The starting design is a 64-residue minibinder that lays its first strand and a helix against a carboxypeptidase regulatory-like domain-containing protein. All structures and outcomes described here are computed, not measured.

Target: MPIITKPSSIPLATLLAGIALAGCQDSGPAIAPVSGTVTHHGKAVPNLTINFIPNNGRPSWGMTDSSGYYWLHWDEDHDGAEVGTHQVSVAFVPGSQGAESGRTKTPPATPAEQTAISSKYGIEKSPLILEVKPGSQTIDLKLD

Starting binder: PNFDDYDWITFSIEPLDDNIMLLKLLMRTKDGERLEYEGTFDKDDPEAIELIRDIFYFQMYNRR

Predicted starting complex, target first:
């Protein structure tokens, strides 16, 4: 059953009009610290946004530094990702600069490399399905 | 854009052709509604680029 349709362009701003209120409070999920390195064909990929999207929970995000290193953030107070299965998607943000904290000077991905990565690892399309386990862990992402 | 009604937003951007990009959003409102959006934009459209950067900074700040 398709949830997303692509008939025509829609003004992005109108889809963010909100609704309010009904604070349901869950007991918190288990959160495990996650970090790692992203490579594409053996080379680190700097300045890449990483999203770990769980089936029924809050996505975690990170951004690779100039060495291709990332760590995940869950919310303002917690780093990591929910324990469980995630689809991992990635994105290059338009106008974004290189990560400031990197120690190794990896060249930025070329436009062709950015296109190859972005074409393959988007939401729902990405083949990266990973398990986050309890406890601190390293998850390296090897993109093709 | 007003992000106060959202608990979290995540996104991806993929090329459709040389000039057209596809934005996908997954969102949850503070009242628990799950929303999905898919839309296209010209890669050089400054309003679309600014919106995407605003979404990225909202995600990065981890509000609430």

Along that strand, binder T10 and F11 hydrogen-bond to target N51, while binder D7 and E14 form salt bridges with target R58 and K125. The second strand reaches target I53 and I123, and the helix covers target W61, M63, V93 and P94. Each variant is built from, and compared with, the baseline, the best design so far. Residues belong to the binder unless marked as the target's.

## Variant 1

I13→V shortens a first-strand contact with target P94, and E36→S removes a third-strand charge near target E124. The pair is likely neutral for binding. V13 only grazes the target and S36 loses contact, so reduced packing may offset relieved repulsion.

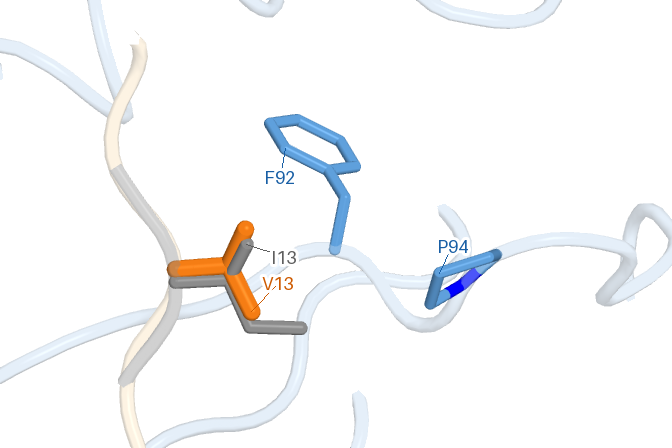
I13→V beside target F92 and P94, with the old side chain gray, the new orange and target residues blue. Throughout, dashed lines are the polar contacts of just the one model drawn; the description keeps to bonds found in a majority of the models.

## Variant 2

L23→R, in the second strand, and D31→W, in a loop, replace residues without lasting target contacts. Predicted affinity stays near the baseline. Neither new side chain engages the target, which probably explains the indifference.

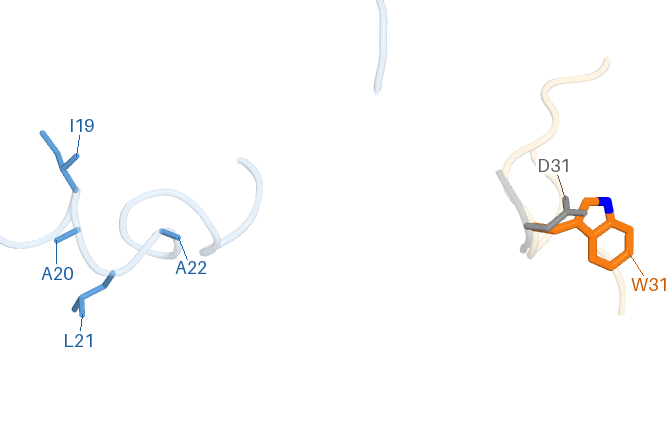
D31→W with target I19, A20, L21 and A22.

## Variant 3

In the second strand, K24→M replaces a hydrogen-bond donor to the backbone of target I123, and L25→K a noncontacting neighbour. The binder is predicted to end up binding worse. M24 rests against target E124 but cannot donate that bond, a plausible cost; K25 makes no contact.

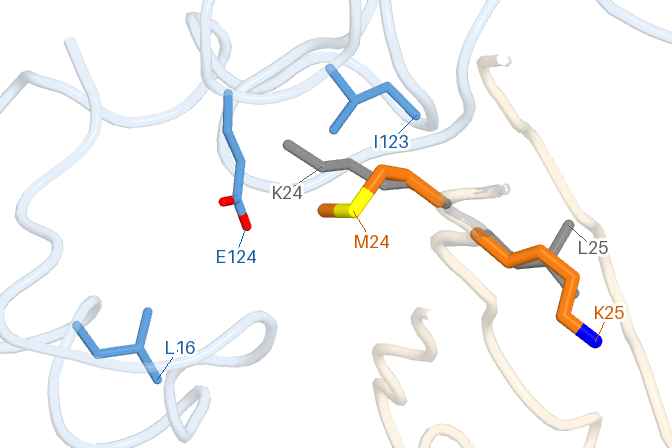
K24→M and L25→K with target L16, I123 and E124.

## Variant 4

Two noncontacting residues change, through P1→L at the terminus and R28→Y in the second strand. The predicted outcome is a large decline in binding. Y28 meets target P59, the binder shifts, and W8 trades target R58 for target W61, suggesting that the new ring displaces the first strand.

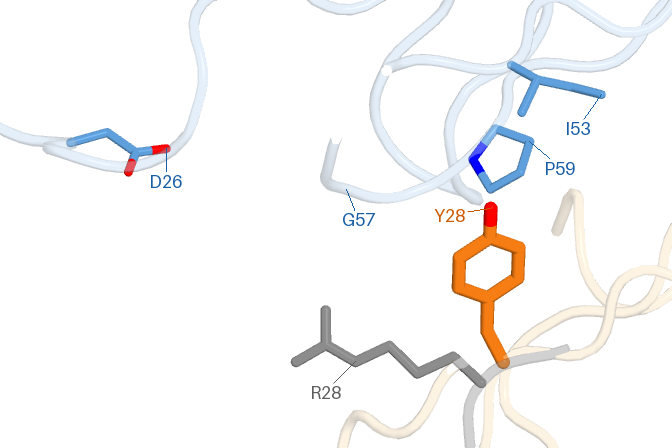
R28→Y with target D26, I53, G57 and P59.

## Variant 5

T29→I alters a noncontacting second-strand residue, and R53→N a helix residue that brushes target P94. Together they are likely neutral for binding. I29 reaches target I19, and R34 bonds to the backbone of target P54 and G57, but these added contacts bring no evident benefit.

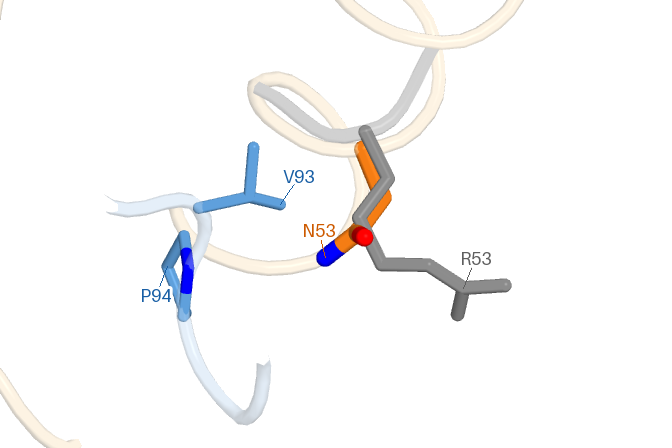
R53→N with target V93 and P94.

## Variant 6

R28→F and E38→D replace strand residues lacking stable target contacts. Predicted affinity declines from the baseline. F28 lies against target P59, as tyrosine does, while the hydrogen bonds from K24 to target I123 and Q59 to target N51 disappear. A ring here may disturb the wider interface.

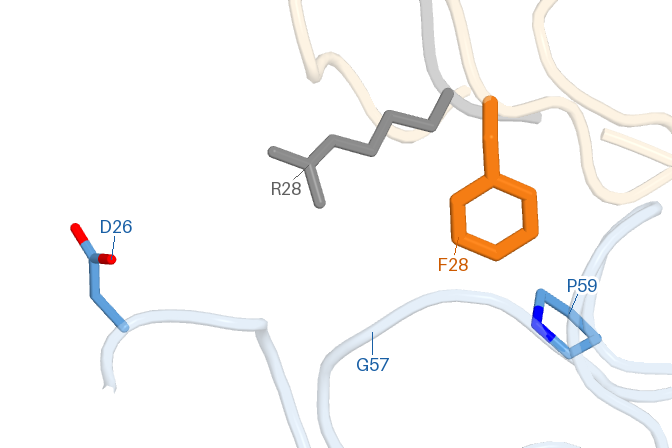
R28→F with target D26, G57 and P59.

## Variant 7

S12→V replaces a serine that nestles against target G122 and I123, bonding to the latter's backbone; R63→K alters a tail residue skimming target E76. Modelled binding ends up far worse. No reliable placement emerges. Branched valine, lacking a hydroxyl, may fit poorly, although its effect is not isolated.

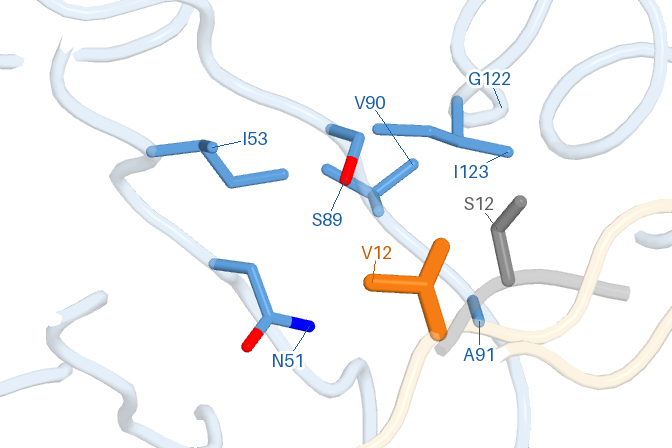
S12→V with target residues including N51, G122 and I123.

## Variant 8

The replacements are F11→K, at a contact with target N51 and V93, and L26→P, at one with target I53 and I123. The predicted result is much weaker binding. The binder sits differently, with K11 disengaged and P26 against target W61. Lost hydrophobic packing and proline's disruption of the strand could both contribute.

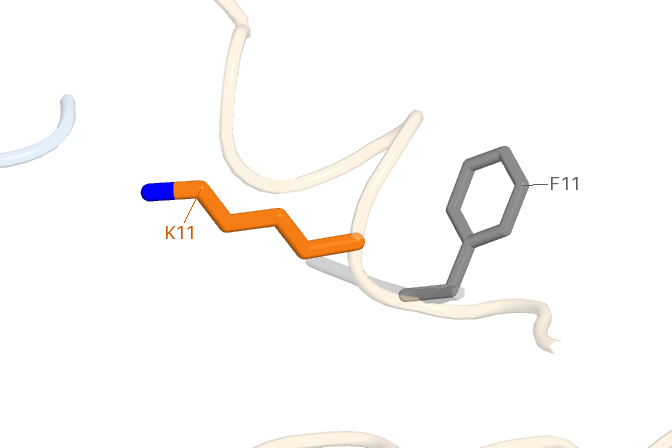
F11→K, with the old binder laid onto the new pose and no target residue near enough to draw.

## Variant 9

E14→F removes the salt bridge to target K125, alongside T29→I at a noncontacting site. The pair is likely very detrimental to binding, and the binder's position becomes uncertain. Since T29→I is tolerated in variant 5, exchanging glutamate for a bulky ring is the likelier cause.

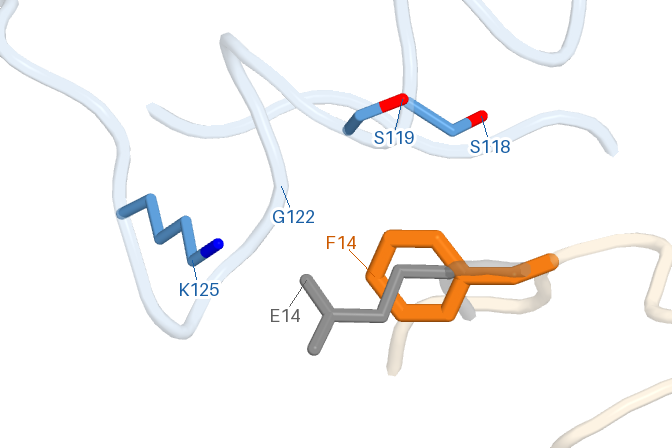
E14→F with target S118, S119, G122 and K125.

## Variant 10

E36→A and E38→L remove two third-strand charges, the first near target E124, the second without a target partner. Predicted affinity falls steeply, and no convincing complex forms. Serine is tolerated at position 36, so added hydrophobicity may matter more than losing that charge.

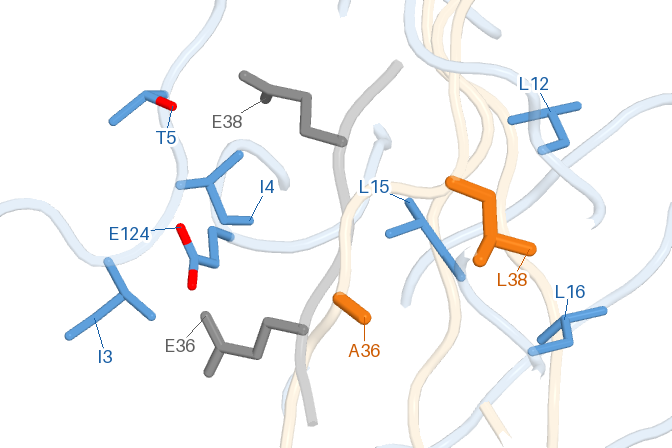
E36→A and E38→L laid onto the earlier pose, with target residues including I3, L15 and E124.

## Variant 11

Y6→K changes a noncontacting loop residue, while E36→A again removes the charge near target E124. The binder is expected to bind far worse, and its placement is unresolved. Alanine is shared with variant 10 and may be responsible, but no contacts explain the decline.

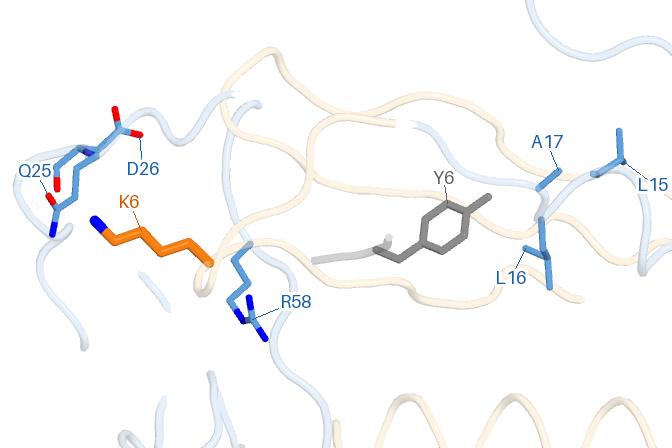
Y6→K laid onto the earlier pose, with target residues including Q25, D26 and R58.

## Variant 12

L23→V alters a noncontacting site, and Q59→N shortens a helix residue that hydrogen-bonds to target N51 and lies against target W61. The computed outcome is a large loss of binding. N59 retains only the backbone bond to target W61, apparently lacking glutamine's reach, and K24 loses its bond to target I123.

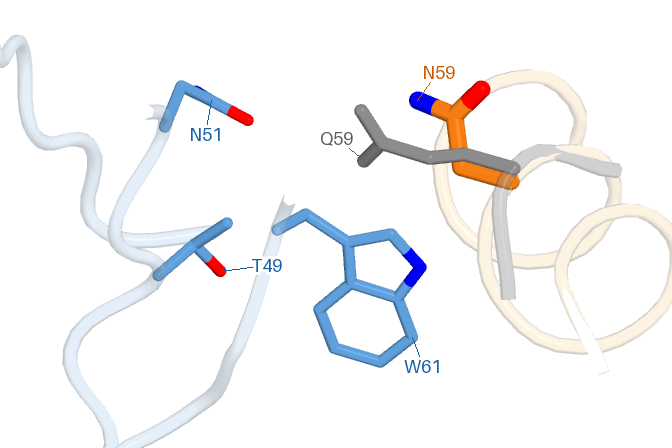
Q59→N with target T49, N51 and W61.

## Variant 13

D31→V changes the noncontacting loop position, and Q59→H the partner of target N51 and W61. Together they are likely to be strongly detrimental to binding. H59 keeps both partners but loses the backbone bond to target W61, and I49 leaves target P94. The rigid ring may seat the helix less well.

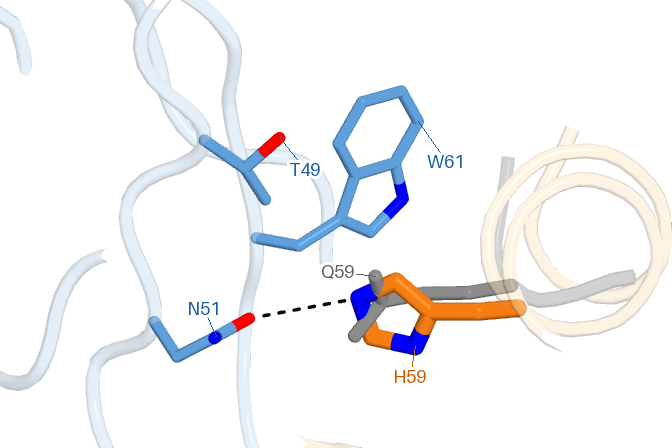
Q59→H with target T49, N51 and W61.

## Variant 14

D31→K and Y61→R place positive charges at loop positions without lasting target contacts. Predicted affinity improves, and both replacements enter the baseline. R61 forms a salt bridge with target E76, in an acidic loop, while K31 remains unengaged. The bridge is a plausible explanation, although neither replacement is tested alone.

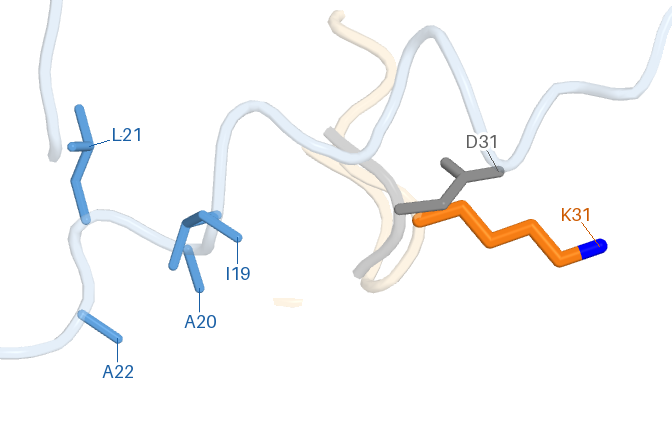
D31→K with target I19, A20, L21 and A22.

## Variant 15

K24→G removes the side chain bonded to target I123, and F56→N a helix ring covering target M63 and V93. Predicted binding ends up far weaker than in the new baseline. Both positions keep only glancing contacts, the binder shifts, and F11 loses its backbone bond to target N51, probably because two supports vanish together.

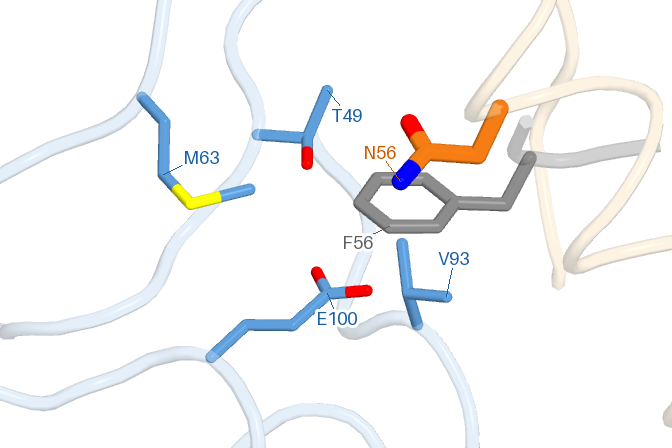
F56→N with target T49, M63, V93 and E100.

## Variant 16

I13→V trims the contact with target P94, and E14→R reverses a charge now resting against target G122. The predicted outcome is a decline in binding. V13 scarcely reaches the target, R14 lies against target S118 and K125, and K24 exchanges target I123 for a salt bridge with target E124. With I13→V tolerated earlier, repulsion from target K125 is a reasonable explanation.

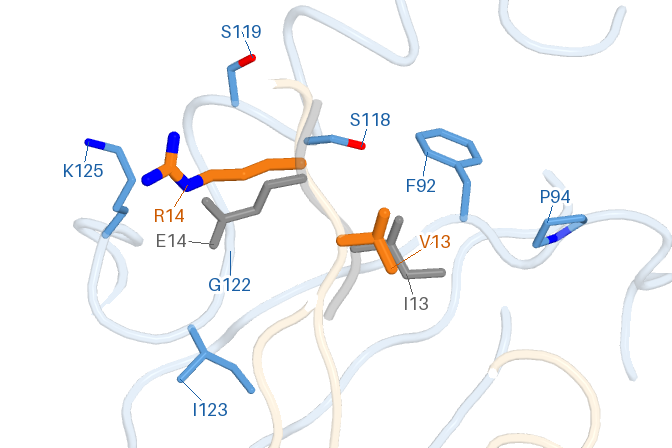
E14→R and I13→V with target residues including P94, S118 and K125.

## Variant 17

F56→H changes the ring over target M63 and V93, and N62→G removes a side chain brushing target W61, H73, D75 and E76. The pair is likely beneficial for binding and joins the baseline. H56 contacts target T49 and V93; G62 makes no contact, but R63 now engages target E76 and the backbone of target D75. Histidine may suit the partly polar site, and glycine may let the tail turn, but their contributions cannot be separated.

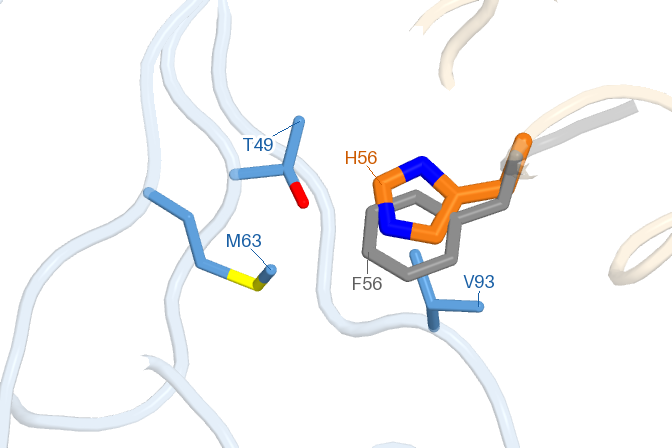
F56→H with target T49, M63 and V93.

## Variant 18

S12→A removes the hydroxyl bonded to target I123, and R63→K replaces an arginine now engaging target W61, H73, D75, E76 and D79. Predicted affinity drops far below the baseline. The binder shifts, A12 touches target I123 without bonding, and K63 retains only target H73 and D79. Lost hydrogen bonds at either site could be responsible.

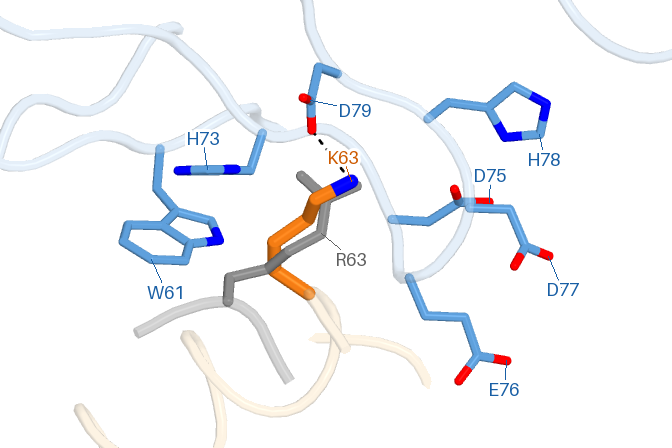
R63→K, with the old binder laid onto the new pose, beside target W61, H73 and D75 through D79.

## Variant 19

K24→Q replaces the donor to target I123, and R61→F an arginine paired with target E76 but also near positive target R58. The binder is predicted to end up binding worse. Q24 rests against target E124, F61 is disengaged, and R63 loses some of its hold. Both missing polar interactions plausibly contribute.

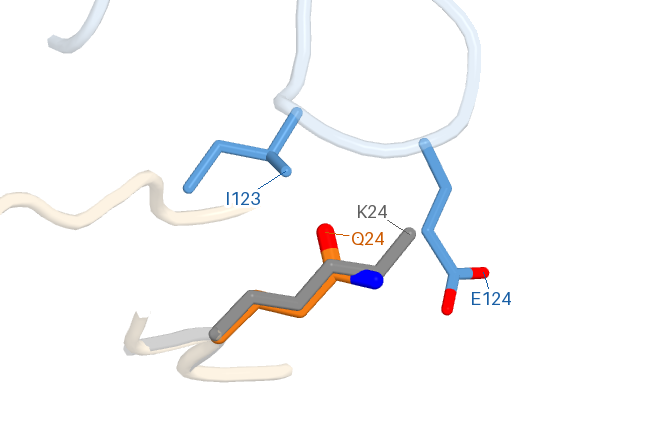
K24→Q with target I123 and E124.

## The resulting design

The best design is variant 17, which carries D31→K, F56→H, Y61→R and N62→G. Its interface is confidently modelled, and it is predicted to bind better than the starting design.

Final binder: PNFDDYDWITFSIEPLDDNIMLLKLLMRTKKGERLEYEGTFDKDDPEAIELIRDIHYFQMRGRR

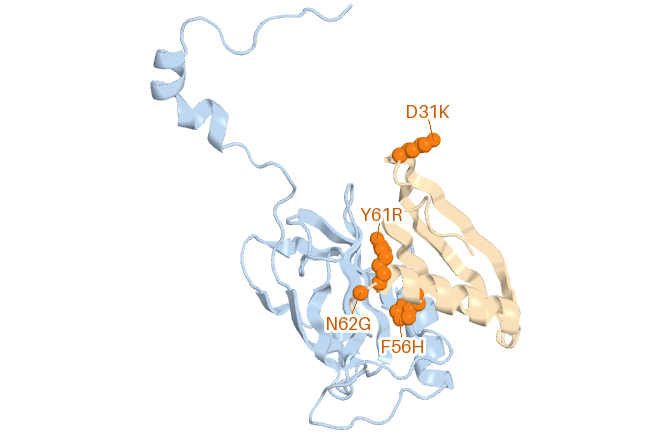
The final complex, with the target pale blue, the binder pale orange and side chains differing from the start as orange spheres.

The predictions favor a binder that keeps its strands seated, with S12 and K24 donating hydrogen bonds to the backbone of target I123, hydrophobic F11 and L26 covering target V93 and I53, and acidic E14 near target K125. In the helix, they favor glutamine at 59, against target N51 and W61, and a ring at 56. In the tail, they favor arginines at 61 and 63, separated by glycine, facing the target's acidic loop.

They disfavor aromatic residues at 28, proline at 26, alanine at 36 and replacements that sacrifice these hydrogen bonds. Because replacements always come in pairs, each positional preference remains an inference.